# Nanobody substitutions against the bacteriophage HK97-gp10 tail component

Target, the HK97-gp10 tail component from Bacillota: MELININDLAAALAEELQNYSANAADEIKKAVDIVADEVNQEIKNHITFKQRPGGKYVKAFRLKTSYESKFDKRKTWYVADGQHRLTHLLENGHALCQGGRAGAFPHIKYGEELAQERMEELAREAIEDANRR

Starting nanobody, numbered sequentially rather than by an antibody scheme: QVQLVESGGGLVQAGGSLRLSCAASGSTFTPNRMGWYRQAPGKQRDFLAVISIFGRTEYADSVKGRFTISRDNAKNTAYLQMNSLKVEDTAVYYCAAPWGSRSDLDYWGQGTQVTVSS

All structures and effects on binding here are computed predictions, not measured results.

## Tyrosine in place of Phe29, valine in place of Phe54

Binder Phe29 (CDR1) packed against target Glu38 and Arg118, while Phe54 (CDR2) covered target Glu27, Lys30, Ala31, Leu122, Glu125 and Ala126. Set against the starting design, this mutant was a weaker predicted binder. It had no reliable pose. Valine may have been too small for that broad patch, though the tyrosine could also have contributed.

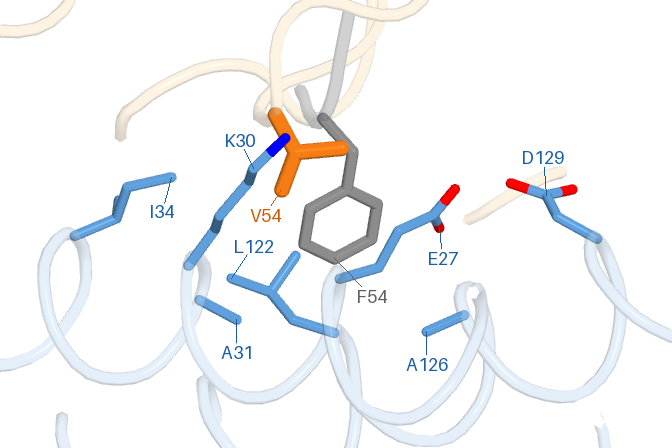
Valine in place of Phe54 near target Ala31 and Leu122, with old side chain gray, new orange and target residues blue. These views use one predicted model apiece and draw its polar contacts as dashes; only those that persist from model to model count as bonds in the text.

## Isoleucine in place of Thr30, Arg56 and Ser101

Thr30's backbone hydrogen-bonded to target Glu38 and Arg118, Arg56 formed a salt bridge with target Asp129, and Ser101 (CDR3) hydrogen-bonded to target Glu121. With these substitutions, the modelled complex weakened. Its geometry was uncertain, but isoleucine could supply neither the salt bridge nor serine's hydrogen bond.

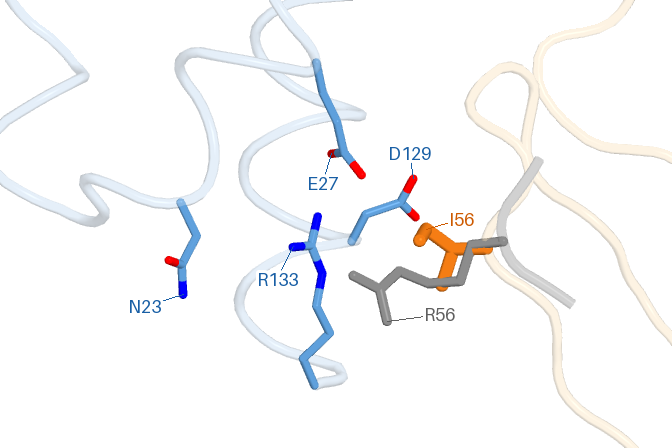
Isoleucine in place of Arg56, with target Glu27, Asp129 and Arg133.

## Phenylalanine in place of Ile53, aspartate in place of Glu58

In CDR2, Ile53 rested on target Ile34 and Leu122, and Glu58 only grazed target Arg132. Against the target, the mutant was predicted to perform far worse than the starting design. It could not be placed confidently. A ring may have crowded the hydrophobic spot that isoleucine fitted, although neither substitution was tried alone.

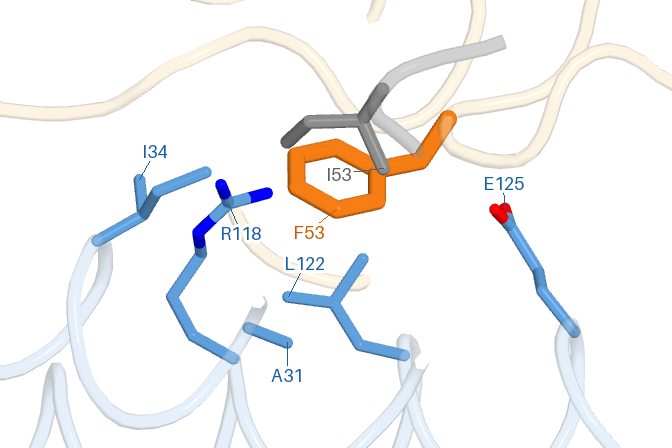
Phenylalanine in place of Ile53, with target Ile34 and Leu122.

## Tyrosine in place of Thr30, proline in place of Ser101

Thr30 held target Glu38 and Arg118 through its backbone, and Ser101 touched and hydrogen-bonded to target Glu121. The mutant's predicted grip was tighter than before, and it became the working design.

Tyr30 kept the backbone bonds and added packing on target Ile34 and Glu38. Pro101 still lay against Glu121, without the hydrogen bond, and binder Thr28 gained contacts with target Asn45 and Leu114. Extra packing or a stiffer CDR3 might explain the gain.

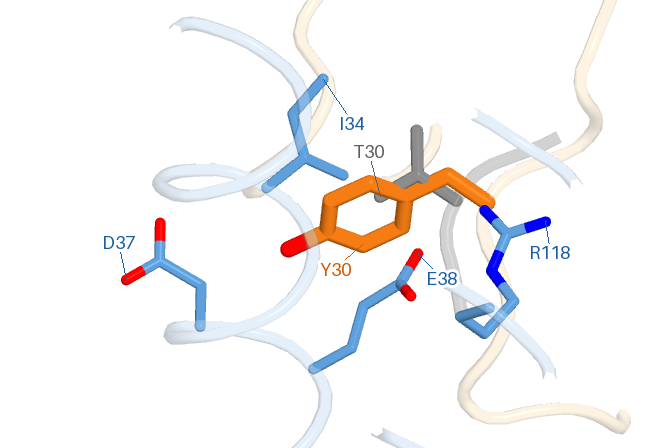
Tyrosine in place of Thr30, with target Ile34, Glu38 and Arg118.

## Leucine in place of Phe29, threonine in place of Tyr30

Phe29 now lay on target Leu114 and Arg118, and Tyr30 on target Ile34 and Glu38. This mutant was predicted to bind on par with the working design, which was retained.

Leu29 kept the same partners. Thr30 preserved the backbone bonds and traded ring packing for another hydrogen bond to Glu38. Neither ring seemed essential, which hinted that Pro101 mattered in the preceding gain.

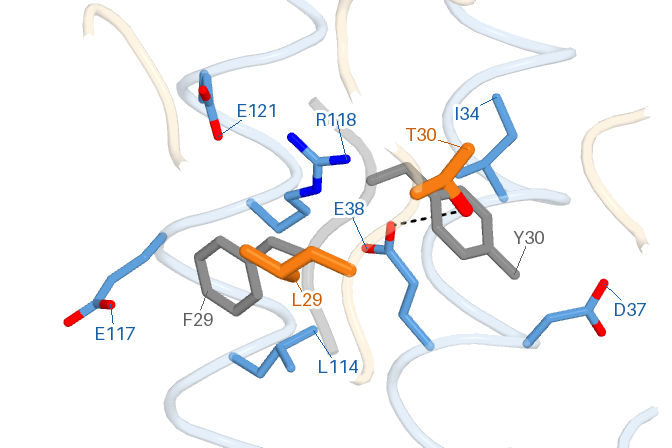
Leucine in place of Phe29 and threonine in place of Tyr30, with target Ile34, Glu38, Leu114 and Arg118.

## Glutamate in place of Asn32, glutamine in place of Ser52, valine in place of Pro101

Asn32 (CDR1) hydrogen-bonded to target Arg118, Ser52 (CDR2) brushed target Asp129, and Pro101 sat against target Glu121. Set against the working design, the mutant was a far weaker predicted binder and was dropped. No dependable pose emerged. Repulsion between Glu32 and target Glu121 and Glu125 was one possible cause, and the loss of proline's rigidity another.

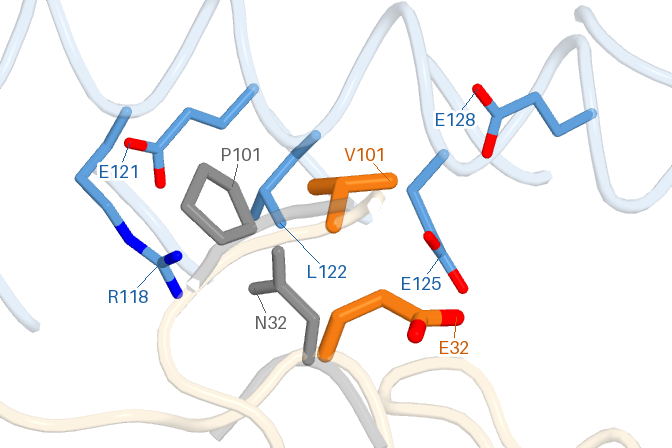
Glutamate in place of Asn32 and valine in place of Pro101, laid onto the earlier pose near target Arg118, Glu121 and Glu125.

## Isoleucine in place of Thr28 and Tyr30, leucine in place of Phe29

Thr28 (CDR1) hydrogen-bonded to target Glu42 and Asn45 and touched Glu38, Gln41 and Leu114. Phe29 packed on target Leu114 and Arg118, and Tyr30 on target Ile34 and Glu38. With these substitutions, the modelled complex held about as before, and the working design stayed.

Ile28 lost the hydrogen bonds, Leu29 added contact with Glu38, and Ile30 kept only the backbone bonds. This stretch apparently tolerated different side chains while its backbone stayed anchored.

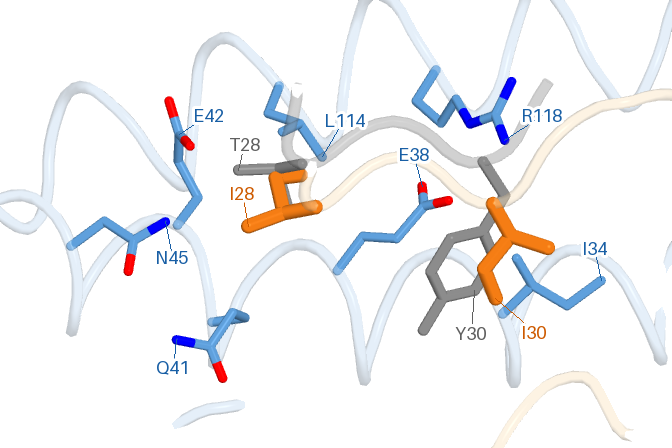
Isoleucine in place of Thr28 and Tyr30, with target Ile34, Glu38, Gln41 and Glu42.

## Glutamate in place of Phe54, glycine in place of Arg56

Phe54 covered its broad patch, now including target Ile34, and Arg56 formed salt bridges with target Glu27 and Asp129. The mutant was predicted to perform far worse than the working design and was discarded. Its placement was unresolved. Removing a ring and a positive charge while adding an acid probably suited this carboxylate-rimmed surface poorly.

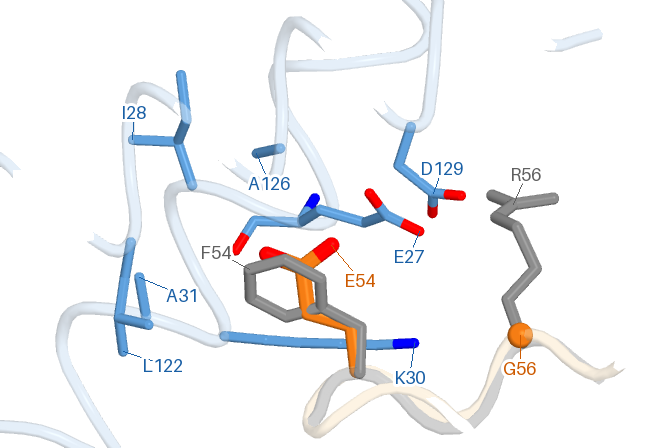
Glutamate in place of Phe54 and glycine in place of Arg56, laid onto the earlier pose near target Glu27, Leu122 and Asp129.

## Leucine in place of Arg56 and Pro101

Arg56 paired with target Glu27 and Asp129, despite lying near target Arg133, and Pro101 touched target Glu121. The predicted grip was far looser than before, so neither substitution was kept. The model found no convincing pose. Leucine offered neither arginine's charge nor proline's backbone restraint, and either loss could have mattered.

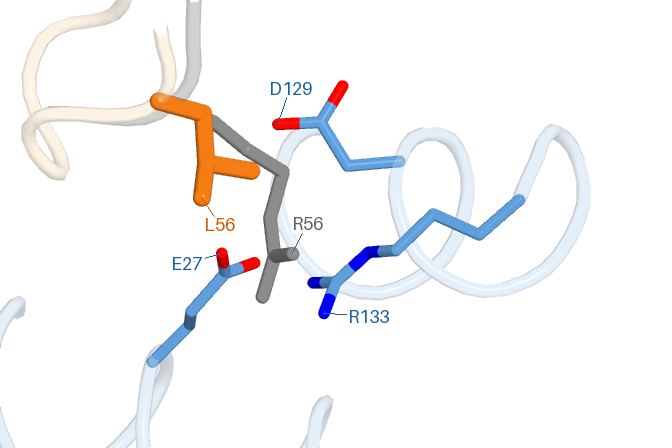
Leucine in place of Arg56, with target Glu27, Asp129 and Arg133.

## Valine in place of Phe29, threonine in place of Gly100

Phe29 packed on target Leu114 and Arg118, while Gly100 (CDR3) had no lasting target contact. The prediction was for a better binder, and this mutant became the working design.

Val29 packed on Glu38 and Arg118, and Thr100 stayed clear of the target. The contacts did not explain the gain, though replacing glycine may have steadied the loop.

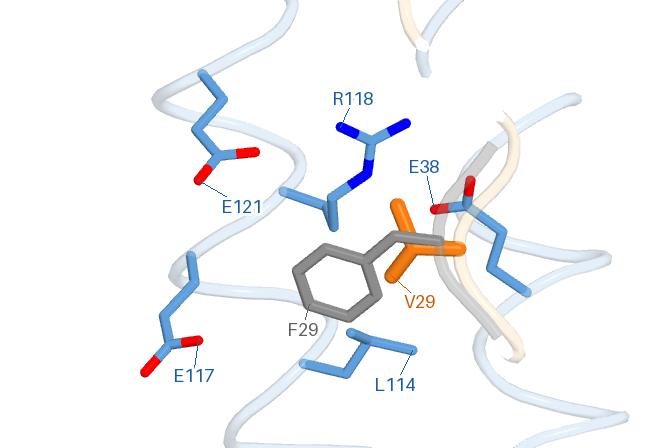
Valine in place of Phe29, with target Glu38, Leu114 and Arg118.

## Asparagine in place of Tyr30, tryptophan in place of Phe54

Tyr30 packed on target Ile34 and Glu38. Phe54 filled the patch around target Ala31, Ile34 and Leu122, and its backbone hydrogen-bonded to target Lys30. Set against the working design, the mutant was a far weaker predicted binder and was dropped.

Asn30 retained only the backbone bonds. Trp54 hydrogen-bonded to the backbone of target Glu27 but lost Ala31, Ile34 and the bond to Lys30. Since position 30 had tolerated smaller residues, a poorly seated tryptophan was the likelier cause.

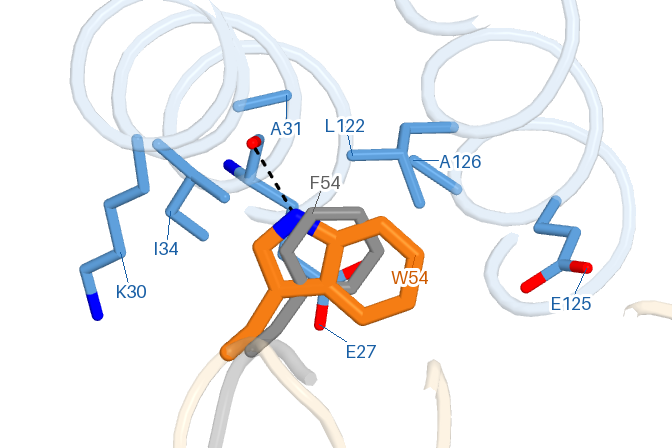
Tryptophan in place of Phe54, with target Glu27, Ala31, Ile34 and Leu122.

## Leucine in place of Tyr30 and Asn32, methionine in place of Phe54

Tyr30 and Phe54 both reached target Ile34, and Asn32 hydrogen-bonded to target Arg118. With these substitutions, the modelled complex weakened, and the working design stayed.

Leu30 kept just the backbone bonds, Leu32 skimmed target Arg118 and Leu122, and Met54 packed only on target Glu27, Ala31 and Leu122. A flexible chain probably covered this patch less well than a flat ring.

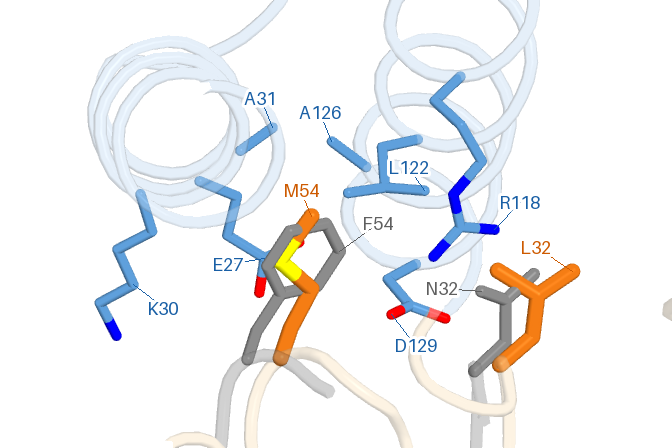
Methionine in place of Phe54 and leucine in place of Asn32, with target Ala31, Arg118 and Leu122.

## Isoleucine in place of Thr28, tryptophan in place of Arg56

Thr28 hydrogen-bonded to target Glu42 and Asn45, and Arg56 paired with target Glu27 and Asp129. The mutant was predicted to perform worse than the working design and was not kept.

Ile28 made only packing contacts. Trp56 touched and hydrogen-bonded to Asp129, which gained a salt bridge from binder Arg33. Ile28 had been tolerated earlier, so losing the charge at 56 was the more plausible cost.

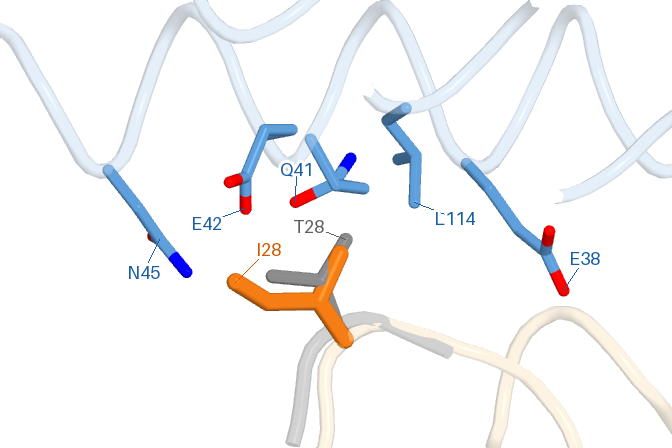
Isoleucine in place of Thr28, with target Gln41, Glu42 and Asn45.

## Leucine in place of Asn32, asparagine in place of Pro98, glycine in place of Arg102

Asn32 hydrogen-bonded to target Arg118. In CDR3, Pro98 made no stable target contact and Arg102 only grazed target Glu121. The predicted grip was tighter than before, and this mutant became the working design.

Leu32 packed on target Glu125, Asn98 stayed off the target, and Gly102 brushed target Glu125 and Glu128. Binder Pro101 and Arg33 gained packing on target Arg124 and Arg132, respectively, while Thr28 lost packing. The loops may have settled closer to the target's C-terminal helix. Leu32 had also appeared in a weaker mutant, so it could not be credited alone.

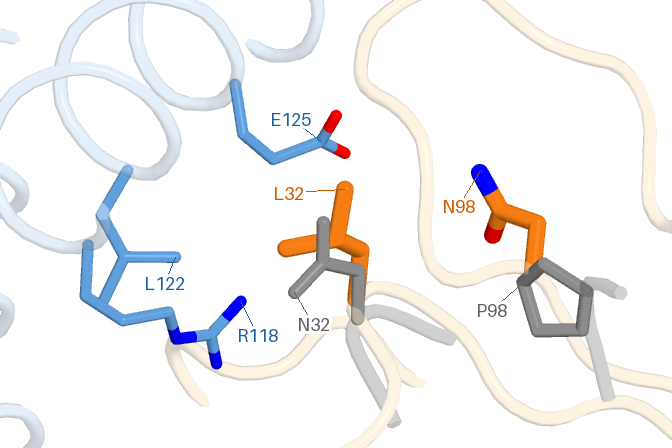
Leucine in place of Asn32 and asparagine in place of Pro98, with target Arg118, Leu122 and Glu125.

## Tyrosine in place of Thr28, lysine in place of Phe54

Thr28 hydrogen-bonded to target Glu42, and Phe54 spanned the patch around target Ala31, Ile34 and Leu122. The prediction was for a far poorer binder, so the working design stayed.

Tyr28 traded the hydrogen bond for packing on target Glu42 and Asn45. Lys54 formed a salt bridge with target Glu27 and touched Lys30 but left the hydrophobic patch, a loss the new charge pair probably could not repay.

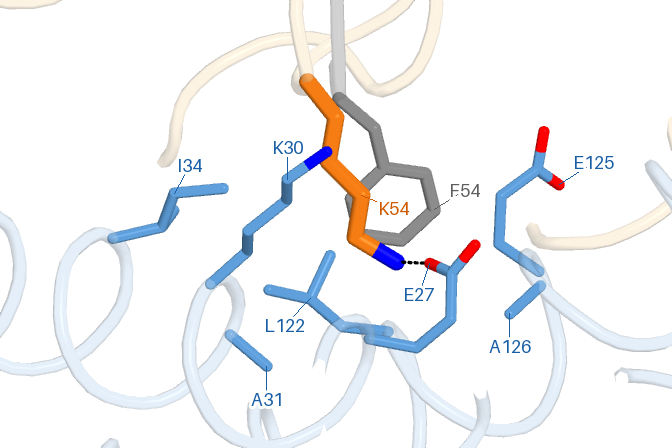
Lysine in place of Phe54, with target Glu27, Lys30, Ile34 and Leu122.

## The best design and what the target wants

The best design carried Val29, Tyr30, Leu32, Asn98, Thr100, Pro101 and Gly102, and was predicted to bind far better than the start, with a confidently modelled interface.

Its sequence: QVQLVESGGGLVQAGGSLRLSCAASGSTVYPLRMGWYRQAPGKQRDFLAVISIFGRTEYADSVKGRFTISRDNAKNTAYLQMNSLKVEDTAVYYCAANWTPGSDLDYWGQGTQVTVSS

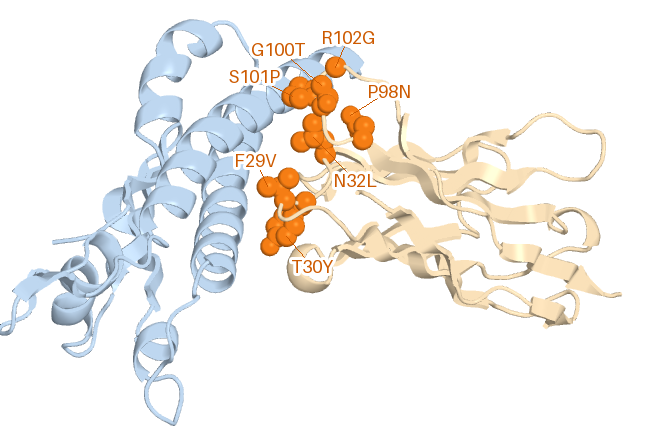
The final complex, target pale blue and binder pale orange, with side chains that differ from the start as orange spheres.

The predictions favored a hydrophobic CDR2 core, with binder Ile53 on target Ile34 and Leu122 and Phe54 spread between the two helices. They also favored a positive side chain at 56, facing target Asp129. Every mutant altering one of these positions fared worse, although each carried other substitutions too.

CDR1 was more permissive. Its steadiest anchor was the backbone of position 30, bonded to target Glu38 and Arg118, with tyrosine adding optional packing. The predictions accepted valine, leucine or phenylalanine at 29, threonine at 28 beside target Glu42, and leucine at 32 against target Glu125. In CDR3 they favored proline at 101, against target Glu121 and Arg124.

The predictions argued against smaller, larger or charged replacements for Phe54, a ring at 53, an uncharged residue at 56, open-chain hydrophobic residues at 101, and new acids facing this already acidic surface.